# Substitutions in an antibody Fv against a Pseudomonas FimD/PapC C-terminal domain-containing protein

The target, a FimD/PapC C-terminal domain-containing protein from Pseudomonas, was represented by this sequence, possibly a single domain: MVKAGFSARKVQRLVITARNSDGEPLPFGAQVSDATGKPLGIVGQAGQFMLGTTHNIQILHVRWGEKPAEQCQLHLDADSQPEEQGYQIRESACL

The starting binder was an antibody Fv with these heavy and light variable domains: VH: EVQLEQSGAELMKPGASVKISCKATGYVSIYIPMEWIKQRPGHSLEWIGEIYPSNGVTYYNEKVKGKVTFTADASSNTAYMQLSSLTSEDSAVYYCARGDNGLAYWGQGTTLTVSS VL: DIELTQSPATLSVTPGDSVSLSCRASQSIDVSLHWYQQKSHESPRLLIKYVSHSSSGIPSRFSGSGSGTDFTLSINSVETEDFGVYFCQQRQKRPYTFGGGTKLDIK

The two are predicted to dock like this:
Amino acid sequence: MVKAGFSARKVQRLVITARNSDGEPLPFGAQVSDATGKPLGIVGQAGQFMLGTTHNIQILHVRWGEKPAEQCQLHLDADSQPEEQGYQIRESACL
Amino acid sequence: EVQLEQSGAELMKPGASVKISCKATGYVSIYIPMEWIKQRPGHSLEWIGEIYPSNGVTYYNEKVKGKVTFTADASSNTAYMQLSSLTSEDSAVYYCARGDNGLAYWGQGTTLTVSS
Amino acid sequence: DIELTQSPATLSVTPGDSVSLSCRASQSIDVSLHWYQQKSHESPRLLIKYVSHSSSGIPSRFSGSGSGTDFTLSINSVETEDFGVYFCQQRQKRPYTFGGGTKLDIK
Repeated sequence: MVKAGFSARKVQRLVITARNSDGEPLPFGAQVSDATGKPLGIVGQAGQFMLGTTHNIQILHVRWGEKPAEQCQLHLDADSQPEEQGYQIRESACL
Repeated sequence: EVQLEQSGAELMKPGASVKISCKATGYVSIYIPMEWIKQRPGHSLEWIGEIYPSNGVTYYNEKVKGKVTFTADASSNTAYMQLSSLTSEDSAVYYCARGDNGLAYWGQGTTLTVSS
Repeated sequence: DIELTQSPATLSVTPGDSVSLSCRASQSIDVSLHWYQQKSHESPRLLIKYVSHSSSGIPSRFSGSGSGTDFTLSINSVETEDFGVYFCQQRQKRPYTFGGGTKLDIK
């Protein structure tokens, strides 16, 4: 058995493109948090945002106003996704 | 609206190979995988695996390792599943499907019959 | 592999009845459970995603509940177009397995 390398805790980098149930990108500036409310990022152009984490995150909360219609949840499958140039690239509908 | 169009039914002999295609039209993201599902008559649905068109990465159900090969041509929005060394156990309807929150889009199915 | 056990295998009902279909996972899948309907000679149709979120165009009489290992699809006041086979699928861990199905028949 060959043991590779030295380890340090790695940040998993994700690029996520999020859309509402109508297929439209989420609003620019929408706030992204984890299930506990910890801020993780902000939605940019075309519904896209980036985040880094050392944990497997399955649910993201996205909010751009106080009304129920101005919030949604992104569900990320638990299995690893393929990486592109050092990032996991995902697309998901926000529910 | 995404639509998935699969190639037509196949009648094959044992030992042969067959390649089934699935073309996506409408909005098509190369970062959402194309998934393949097998359904034998009177059986449930069986997940075969998936391919990510963006980089060609594949994941296979271990039960089909060595039997199935996925490829994709992102320029034509077409994914392919090749089955090799066909046996009667490969006779089934094969679906391509995709979606980001469950499989919202399904092809019409391709019936494969393997008969000596 | 994560096994999904659906029960009952067949459920015979009269239109207007309300029914519940069960899906039990061999280990926790949190809320990564989706429901499909398949009518004779058709492709499956996504009904419910992530336990309780209706897919586009699904009638409100379909609803889902559960978490962890025990999940339920409920149909309030079954209509004649609802007869067919219902499958659950987990997407927590590859391979993304399906249950054996519940056939909803007219009585």

Both the complexes and the binding outcomes described here were computed, not measured. Binder residues carry the prefix H: (heavy) or L: (light), and target residues carry none. Numbering is sequential along each chain.

The site combined strand residues with a loop that included Asp77, Asp79 and Glu84. At the start, CDR-H1 lay against Ile89 and Glu91, CDR-H2 against Gln81, Pro82 and Glu84, and CDR-H3 against Ser92 and Ala93. In the light chain, CDR-L2 met His75, Asp77 and Leu95, while CDR-L3 reached Gln58, Asp79 and Ser80.

## Step 1: H:V57I, L:Y50T, L:H53F and L:R94P

The combination of H:V57I, L:Y50T, L:H53F and L:R94P was strongly disfavored by the calculation. Originally, H:Val57 rested on Pro82, L:His53 on Leu95 and L:Tyr50 on His75, with the tyrosine also hydrogen-bonding to Asp77. L:Arg94 held Asp79 through a salt bridge and a backbone hydrogen bond. The variant could not be placed reliably. Proline lacks both a charge and a backbone NH, making it a plausible but unproven cause.

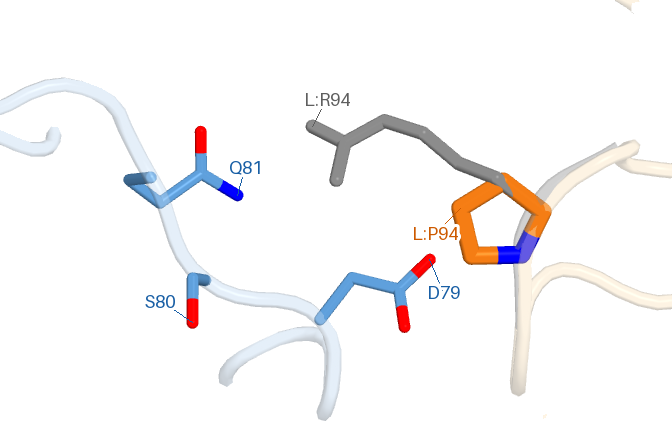
L:R94P is overlaid on the earlier pose near Asp79, Ser80 and Gln81, with the old side chain gray, the new one orange and target residues blue. Throughout, dashed lines are the polar contacts of just the one model drawn; the discussion ignores those that don't recur across predictions.

## Step 2: L:K49Y

Predicted affinity fell with the framework substitution L:K49Y. The lysine had only grazed Leu95, yet the tyrosine variant had no dependable binding arrangement. So slight a contact did not explain the result, although a bulky ring or the loss of positive charge near an acidic site may have mattered.

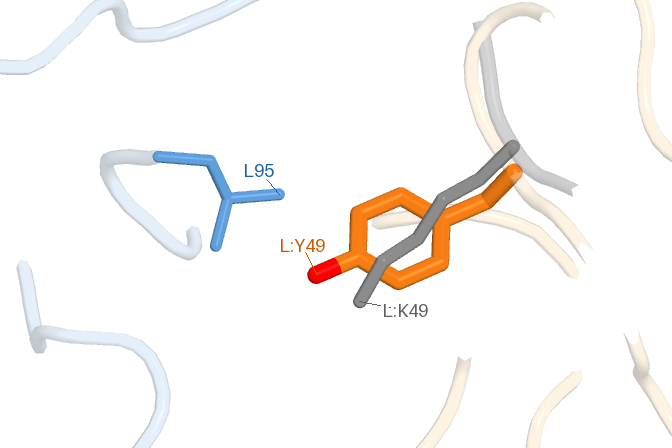
L:K49Y is shown beside Leu95.

## Step 3: H:Y31L

H:Y31L was predicted to be very harmful. In CDR-H1, the tyrosine had lain against Ile89 and Glu91, whereas with leucine the binder's position became uncertain. Hydrophobicity alone was apparently insufficient, and a flat ring with a polar group may better suit this partly nonpolar, partly charged patch.

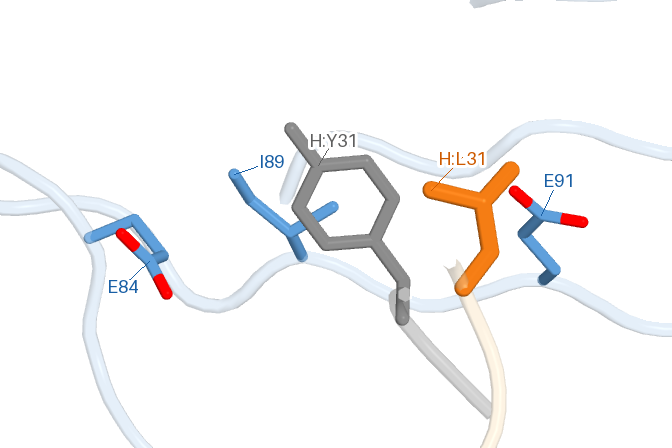
H:Y31L is overlaid on the earlier pose near Glu84, Ile89 and Glu91.

## Step 4: H:Y52F, H:S54I, H:D100K and L:Y50F

With H:Y52F, H:S54I, H:D100K and L:Y50F, predicted affinity fell sharply. H:Tyr52, H:Ser54 and L:Tyr50 had hydrogen-bonded to Gln81, Glu84 and Asp77, respectively, and each lost its hydroxyl. The charge was also reversed at H:Asp100, which had touched Ser92 and bonded to the Ala93 backbone. No trustworthy complex emerged, and the effects could not be separated.

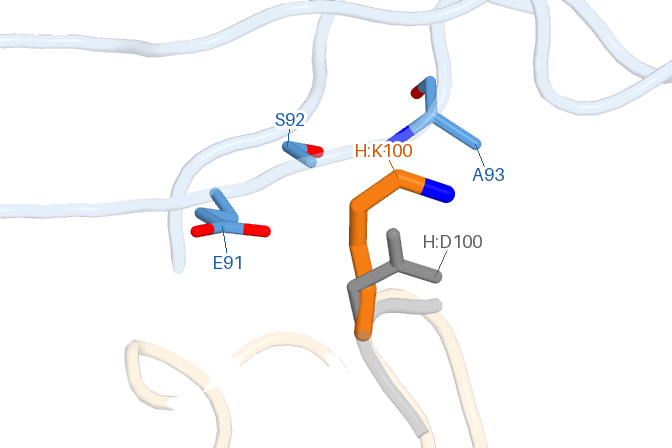
H:D100K is overlaid on the earlier pose near Glu91, Ser92 and Ala93.

## Step 5: L:R94Q

The calculation strongly disfavored L:R94Q on its own. The arginine had lain along Asp79, paired with its carboxylate and bonded to the Ser80 backbone, while the glutamine variant could not be positioned with confidence. Glutamine can donate hydrogen bonds but is shorter and neutral, which suggested that arginine's charge and reach mattered at this loop.

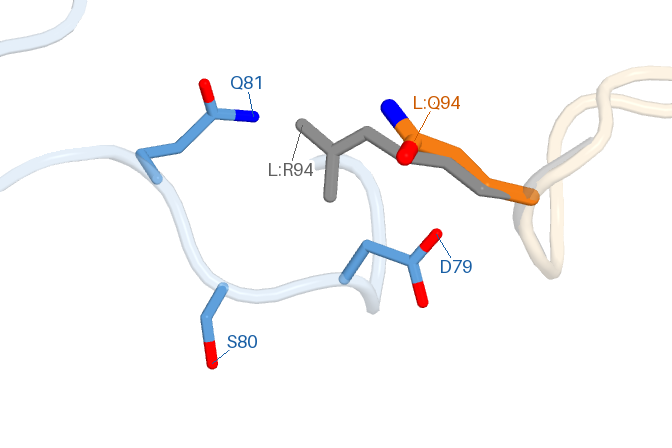
L:R94Q is overlaid on the earlier pose near Asp79, Ser80 and Gln81.

## Step 6: L:D30E and L:Q92N

Together, L:D30E and L:Q92N were predicted to be harmless but offered no clear gain, so neither was kept. The longer L:Glu30 settled against Gln58, which the aspartate had scarcely reached. L:Asn92 exchanged the glutamine's hydrogen bond to Gln58 for a backbone-to-backbone bond with Asp79. Elsewhere, L:Ser32 gained a bond to Asp77 and H:Ser54 lost its bond to Glu84. These changes seemed to cancel.

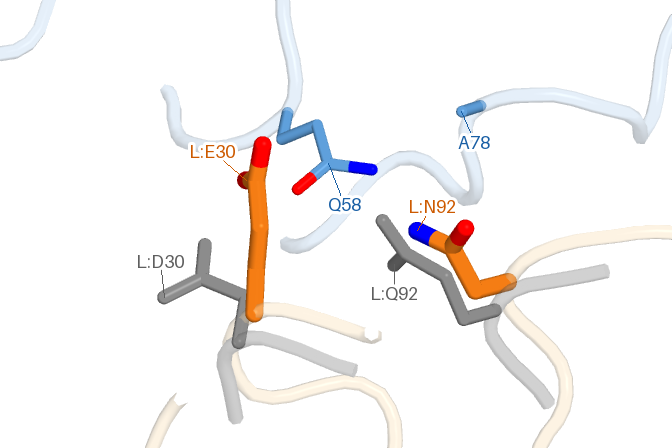
L:Q92N and L:D30E are shown with Gln58 and Ala78.

## Step 7: H:Y27H and L:R94G

Pairing H:Y27H with L:R94G produced a large fall in predicted affinity, leaving the starting design as the running best. H:Tyr27 had hydrogen-bonded to Glu91, which a shorter histidine might not reach, and glycine removed the side chain that paired with Asp79. The new contacts could not be established. Judging from step 5, losing the arginine may have been enough.

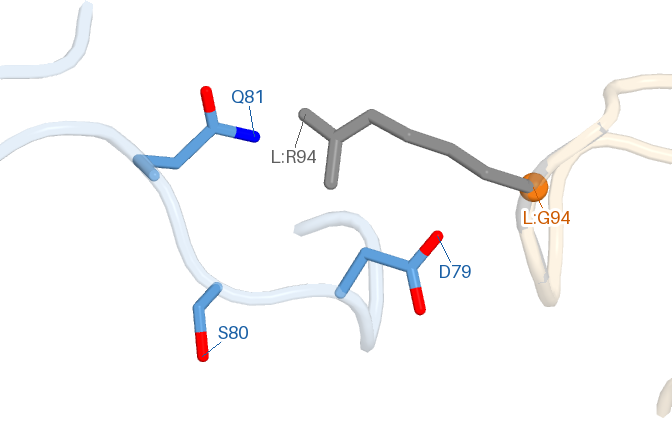
L:R94G is overlaid on the earlier pose near Asp79, Ser80 and Gln81.

## Step 8: H:Y31H, H:N55S, L:H53Y and L:K93R

The set H:Y31H, H:N55S, L:H53Y and L:K93R was predicted to be helpful, and the variant became the running best. L:Tyr53 kept the contact with Leu95, extended to His75 and hydrogen-bonded to Gln73. H:His31 retained a polar ring against Ile89 but no longer rested on Glu91. H:Ser55 gave up the asparagine's bond to Glu84, and L:Arg93, like the lysine, merely brushed Asp79.

Hydrogen bonds from H:Tyr27 to Glu91 and from H:Tyr52 to Gln81 also disappeared. The wider reach of L:Tyr53 may have outweighed these losses, but no variant isolated it.

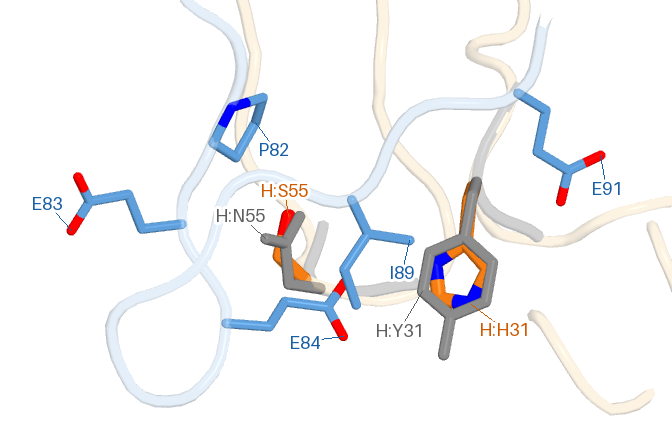
H:Y31H and H:N55S are shown with Pro82, Glu84, Ile89 and Glu91.

## Step 9: L:I29V and L:D30E

Predicted affinity rose with L:I29V and L:D30E in CDR-L1, and both were carried forward. Neither L:Ile29 nor L:Val29 made a lasting target contact, and L:Glu30 only skimmed Gln58, as the aspartate had. Direct contacts therefore did not explain the gain. A new hydrogen bond from L:Tyr96 to Asp79 suggested an indirect adjustment of CDR-L3.

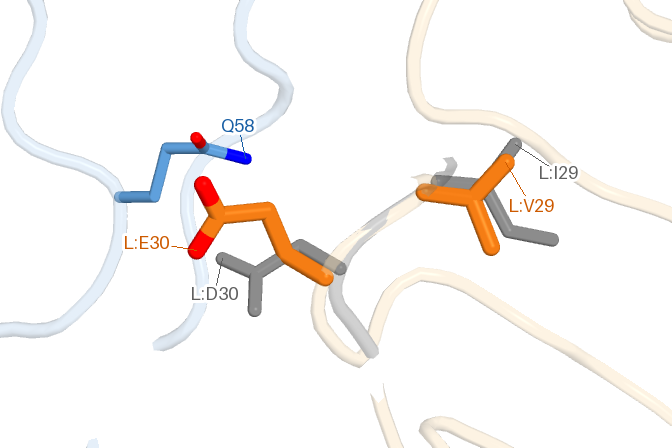
L:D30E and L:I29V are shown with Gln58.

## Step 10: H:G99N

H:G99N was strongly favored by the calculation and entered the running best. The glycine in CDR-H3 had made no persistent target contact, whereas asparagine hydrogen-bonded to Asp77, a natural partner for an amide donor. The neighboring H:Asp100 left Ser92 and formed a salt bridge with Arg19, while H:Asn101 and L:Lys49 closed against Leu95. The benefit of this single substitution probably came from both its own bond and better seating of nearby residues.

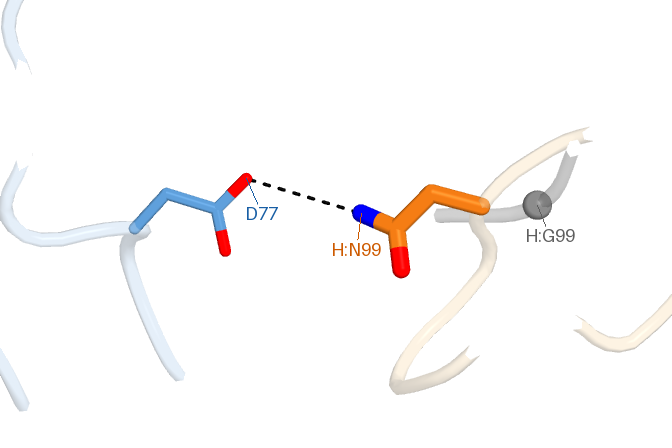
H:G99N is shown beside Asp77.

## Step 11: H:Y59P, H:D100G, L:R94E and L:Y96S

Combining H:Y59P, H:D100G, L:R94E and L:Y96S was predicted to be severely harmful. The substitutions removed the H:Tyr59 ring from Pro82, the H:Asp100 carboxylate from Arg19 and the L:Tyr96 ring from Asp79. They also replaced the positive partner of Asp79 with an acid that would probably repel it. No reliable arrangement was found, and any of these changes could have contributed.

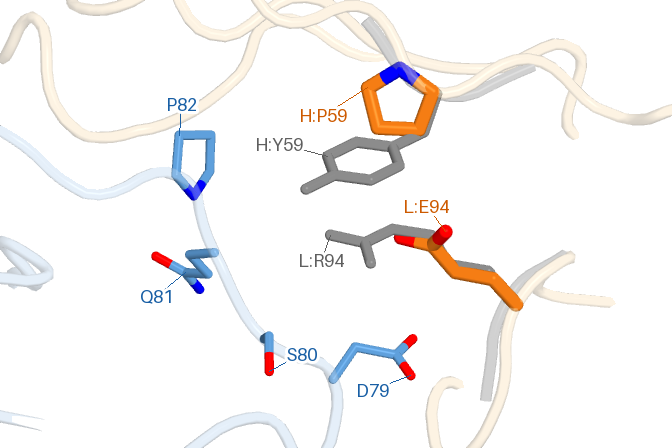
L:R94E and H:Y59P are overlaid on the earlier pose near Asp79, Ser80, Gln81 and Pro82.

## Step 12: H:H31Y, H:V57A, H:N101D and L:Y96R

Predicted affinity fell steeply with H:H31Y, H:V57A, H:N101D and L:Y96R. In the running best, H:His31 now hydrogen-bonded to Glu84; tyrosine touched Glu84 and Ile89 without that bond. H:Ala57 still met Pro82. H:Asp101 kept the bond to the Ala93 backbone and added another to Ser92, but lost contact with Leu95. L:Arg96 replaced the tyrosine's hydrogen bond and close fit at Asp79 with a salt bridge.

These exchanges did not readily explain so large a fall, although the cost of shielding new charges from water may have contributed.

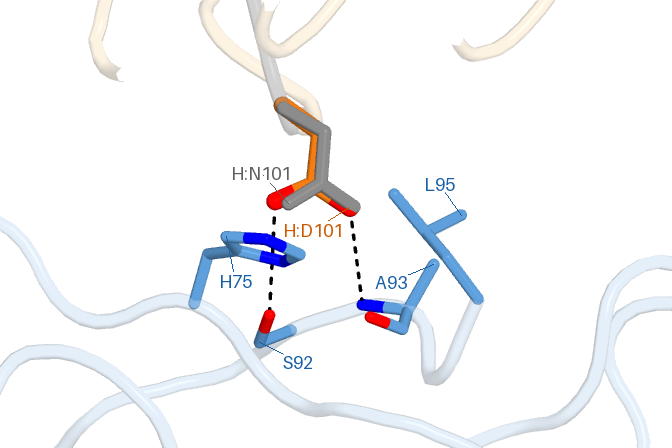
H:N101D is shown with His75, Ser92, Ala93 and Leu95.

## Step 13: H:N101I

The single substitution H:N101I was heavily disfavored by the calculation. Asparagine had bonded to the Ala93 backbone and leaned on Leu95, whereas isoleucine simply rested against Ser92 and Ala93. The H:Asp100 salt bridge to Arg19 was lost too, as was the packing of L:Lys49 against Leu95 and L:Tyr96 against Asp79. The amide thus appeared to position CDR-H3 in a way that a branched, nonpolar side chain could not.

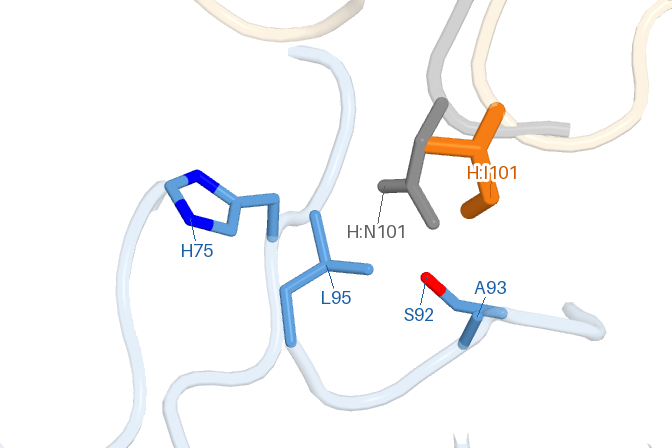
H:N101I is shown with His75, Ser92, Ala93 and Leu95.

## Step 14: H:V28T

H:V28T left predicted affinity essentially unchanged and was not retained. Neither residue engaged the target consistently from this CDR-H1 position, which probably explained why a similarly sized polar side chain was tolerated.

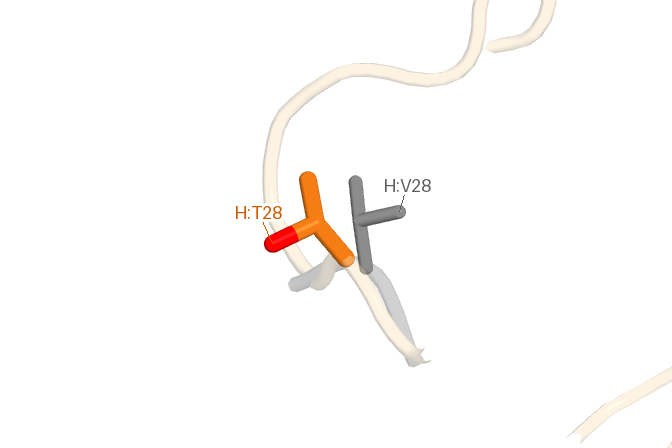
H:V28T is shown, with no target residue close enough to be drawn.

## Step 15: H:I32S, H:Y59F, L:Y50R and L:Y96V

A large drop in predicted affinity followed H:I32S, H:Y59F, L:Y50R and L:Y96V. The smaller H:Ser32 and L:Val96 lost their predecessors' contacts with Glu91 and Asp79, respectively, while H:Phe59 stayed on Pro82. L:Arg50 kept the contact with His75, reached Leu95 and bonded to the Gln73 backbone, but L:Tyr53 lost its own bond to Gln73.

New contacts also joined H:Ser29 to Glu91, L:Val31 to His75 and L:Ser32 to Asp77. They apparently failed to offset the losses, though no single substitution could be blamed.

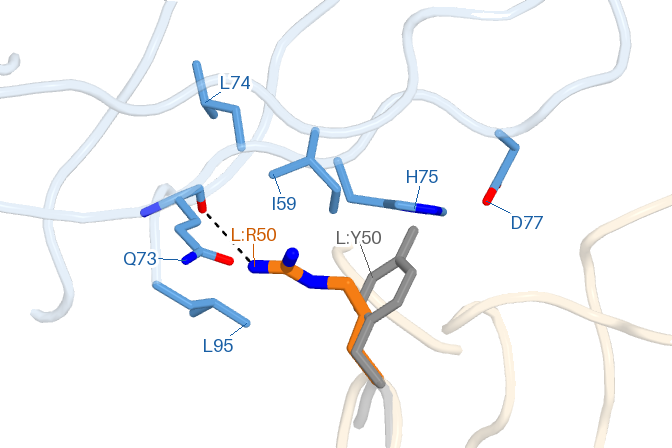
L:Y50R is shown with Gln73, His75, Asp77 and Leu95.

## Step 16: L:Y50E and L:Y53P

L:Y50E with L:Y53P was predicted to be highly harmful and was not kept. L:Tyr50 had covered His75, while L:Tyr53 had bonded to Gln73 and touched Leu95. Without these CDR-L2 rings, the binder's placement was unresolved. Glutamate may also have been repelled by Asp77, and proline may have distorted the loop.

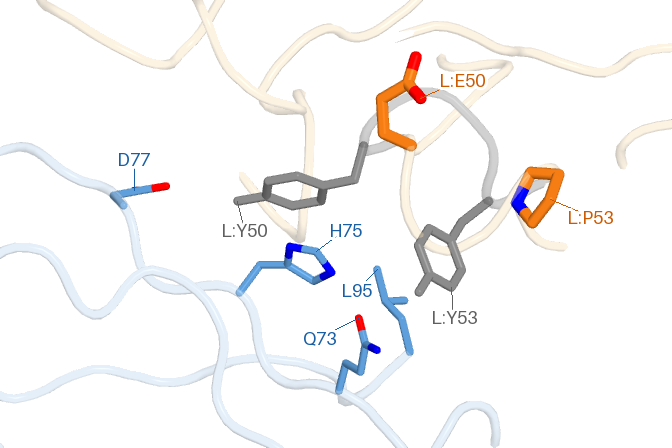
L:Y50E and L:Y53P are overlaid on the earlier pose near Gln73, His75, Asp77 and Leu95.

## The resulting design

The overall best was the design from step 10, which carried H:Y31H, H:N55S, H:G99N, L:I29V, L:D30E, L:H53Y and L:K93R. Its interface was modeled with confidence, and its predicted affinity lay far above that of the starting design.

Its sequence was: VH: EVQLEQSGAELMKPGASVKISCKATGYVSIHIPMEWIKQRPGHSLEWIGEIYPSSGVTYYNEKVKGKVTFTADASSNTAYMQLSSLTSEDSAVYYCARNDNGLAYWGQGTTLTVSS VL: DIELTQSPATLSVTPGDSVSLSCRASQSVEVSLHWYQQKSHESPRLLIKYVSYSSSGIPSRFSGSGSGTDFTLSINSVETEDFGVYFCQQRQRRPYTFGGGTKLDIK

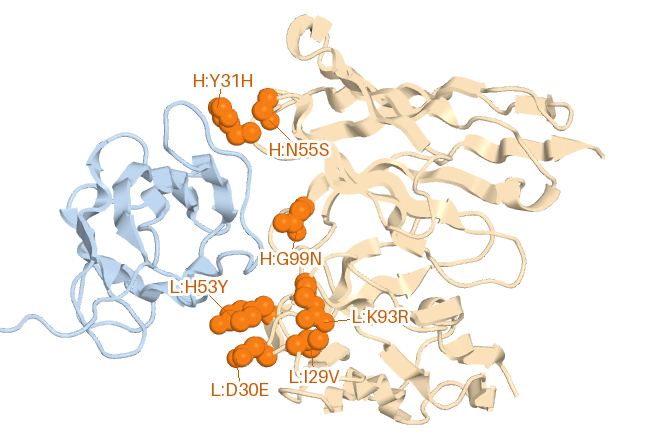
The whole final complex is shown with the target pale blue, the binder pale orange and side chains that differ from the start as orange spheres.

## What the predictions favored

The predictions favored hydrogen-bond donors and a well-placed positive charge against the target's acidic loop, with H:Asn99 at Asp77 and both L:Arg94 and L:Tyr96 at Asp79. CDR-H3 also carried the interface through an acid, H:Asp100, paired with Arg19, and a neutral amide, H:Asn101, at the Ala93 backbone. Single substitutions supported H:Asn99, H:Asn101 and L:Arg94 directly. They also pointed to keeping L:Lys49 beside Leu95 and a polar ring, such as H:His31, against Ile89.

Other preferences rested on contacts and combined substitutions. L:Tyr50 and L:Tyr53 supplied aromatic surface over His75 and Leu95, as H:Tyr52 and H:Tyr59 did over Pro82. The hydroxyl-bearing H:Tyr27 and H:Ser29 bonded to Glu91 beside the nonpolar H:Ile32, and H:Ser54 bonded to Glu84.

The calculation disfavored every variant that replaced L:Arg94, L:Tyr50, L:Tyr96, H:Asp100 or H:Asn101. On these predictions, the changes to avoid were exchanging hydrogen-bonding side chains for nonpolar ones, placing acids opposite Asp77 or Asp79, and introducing proline or glycine at contacting positions.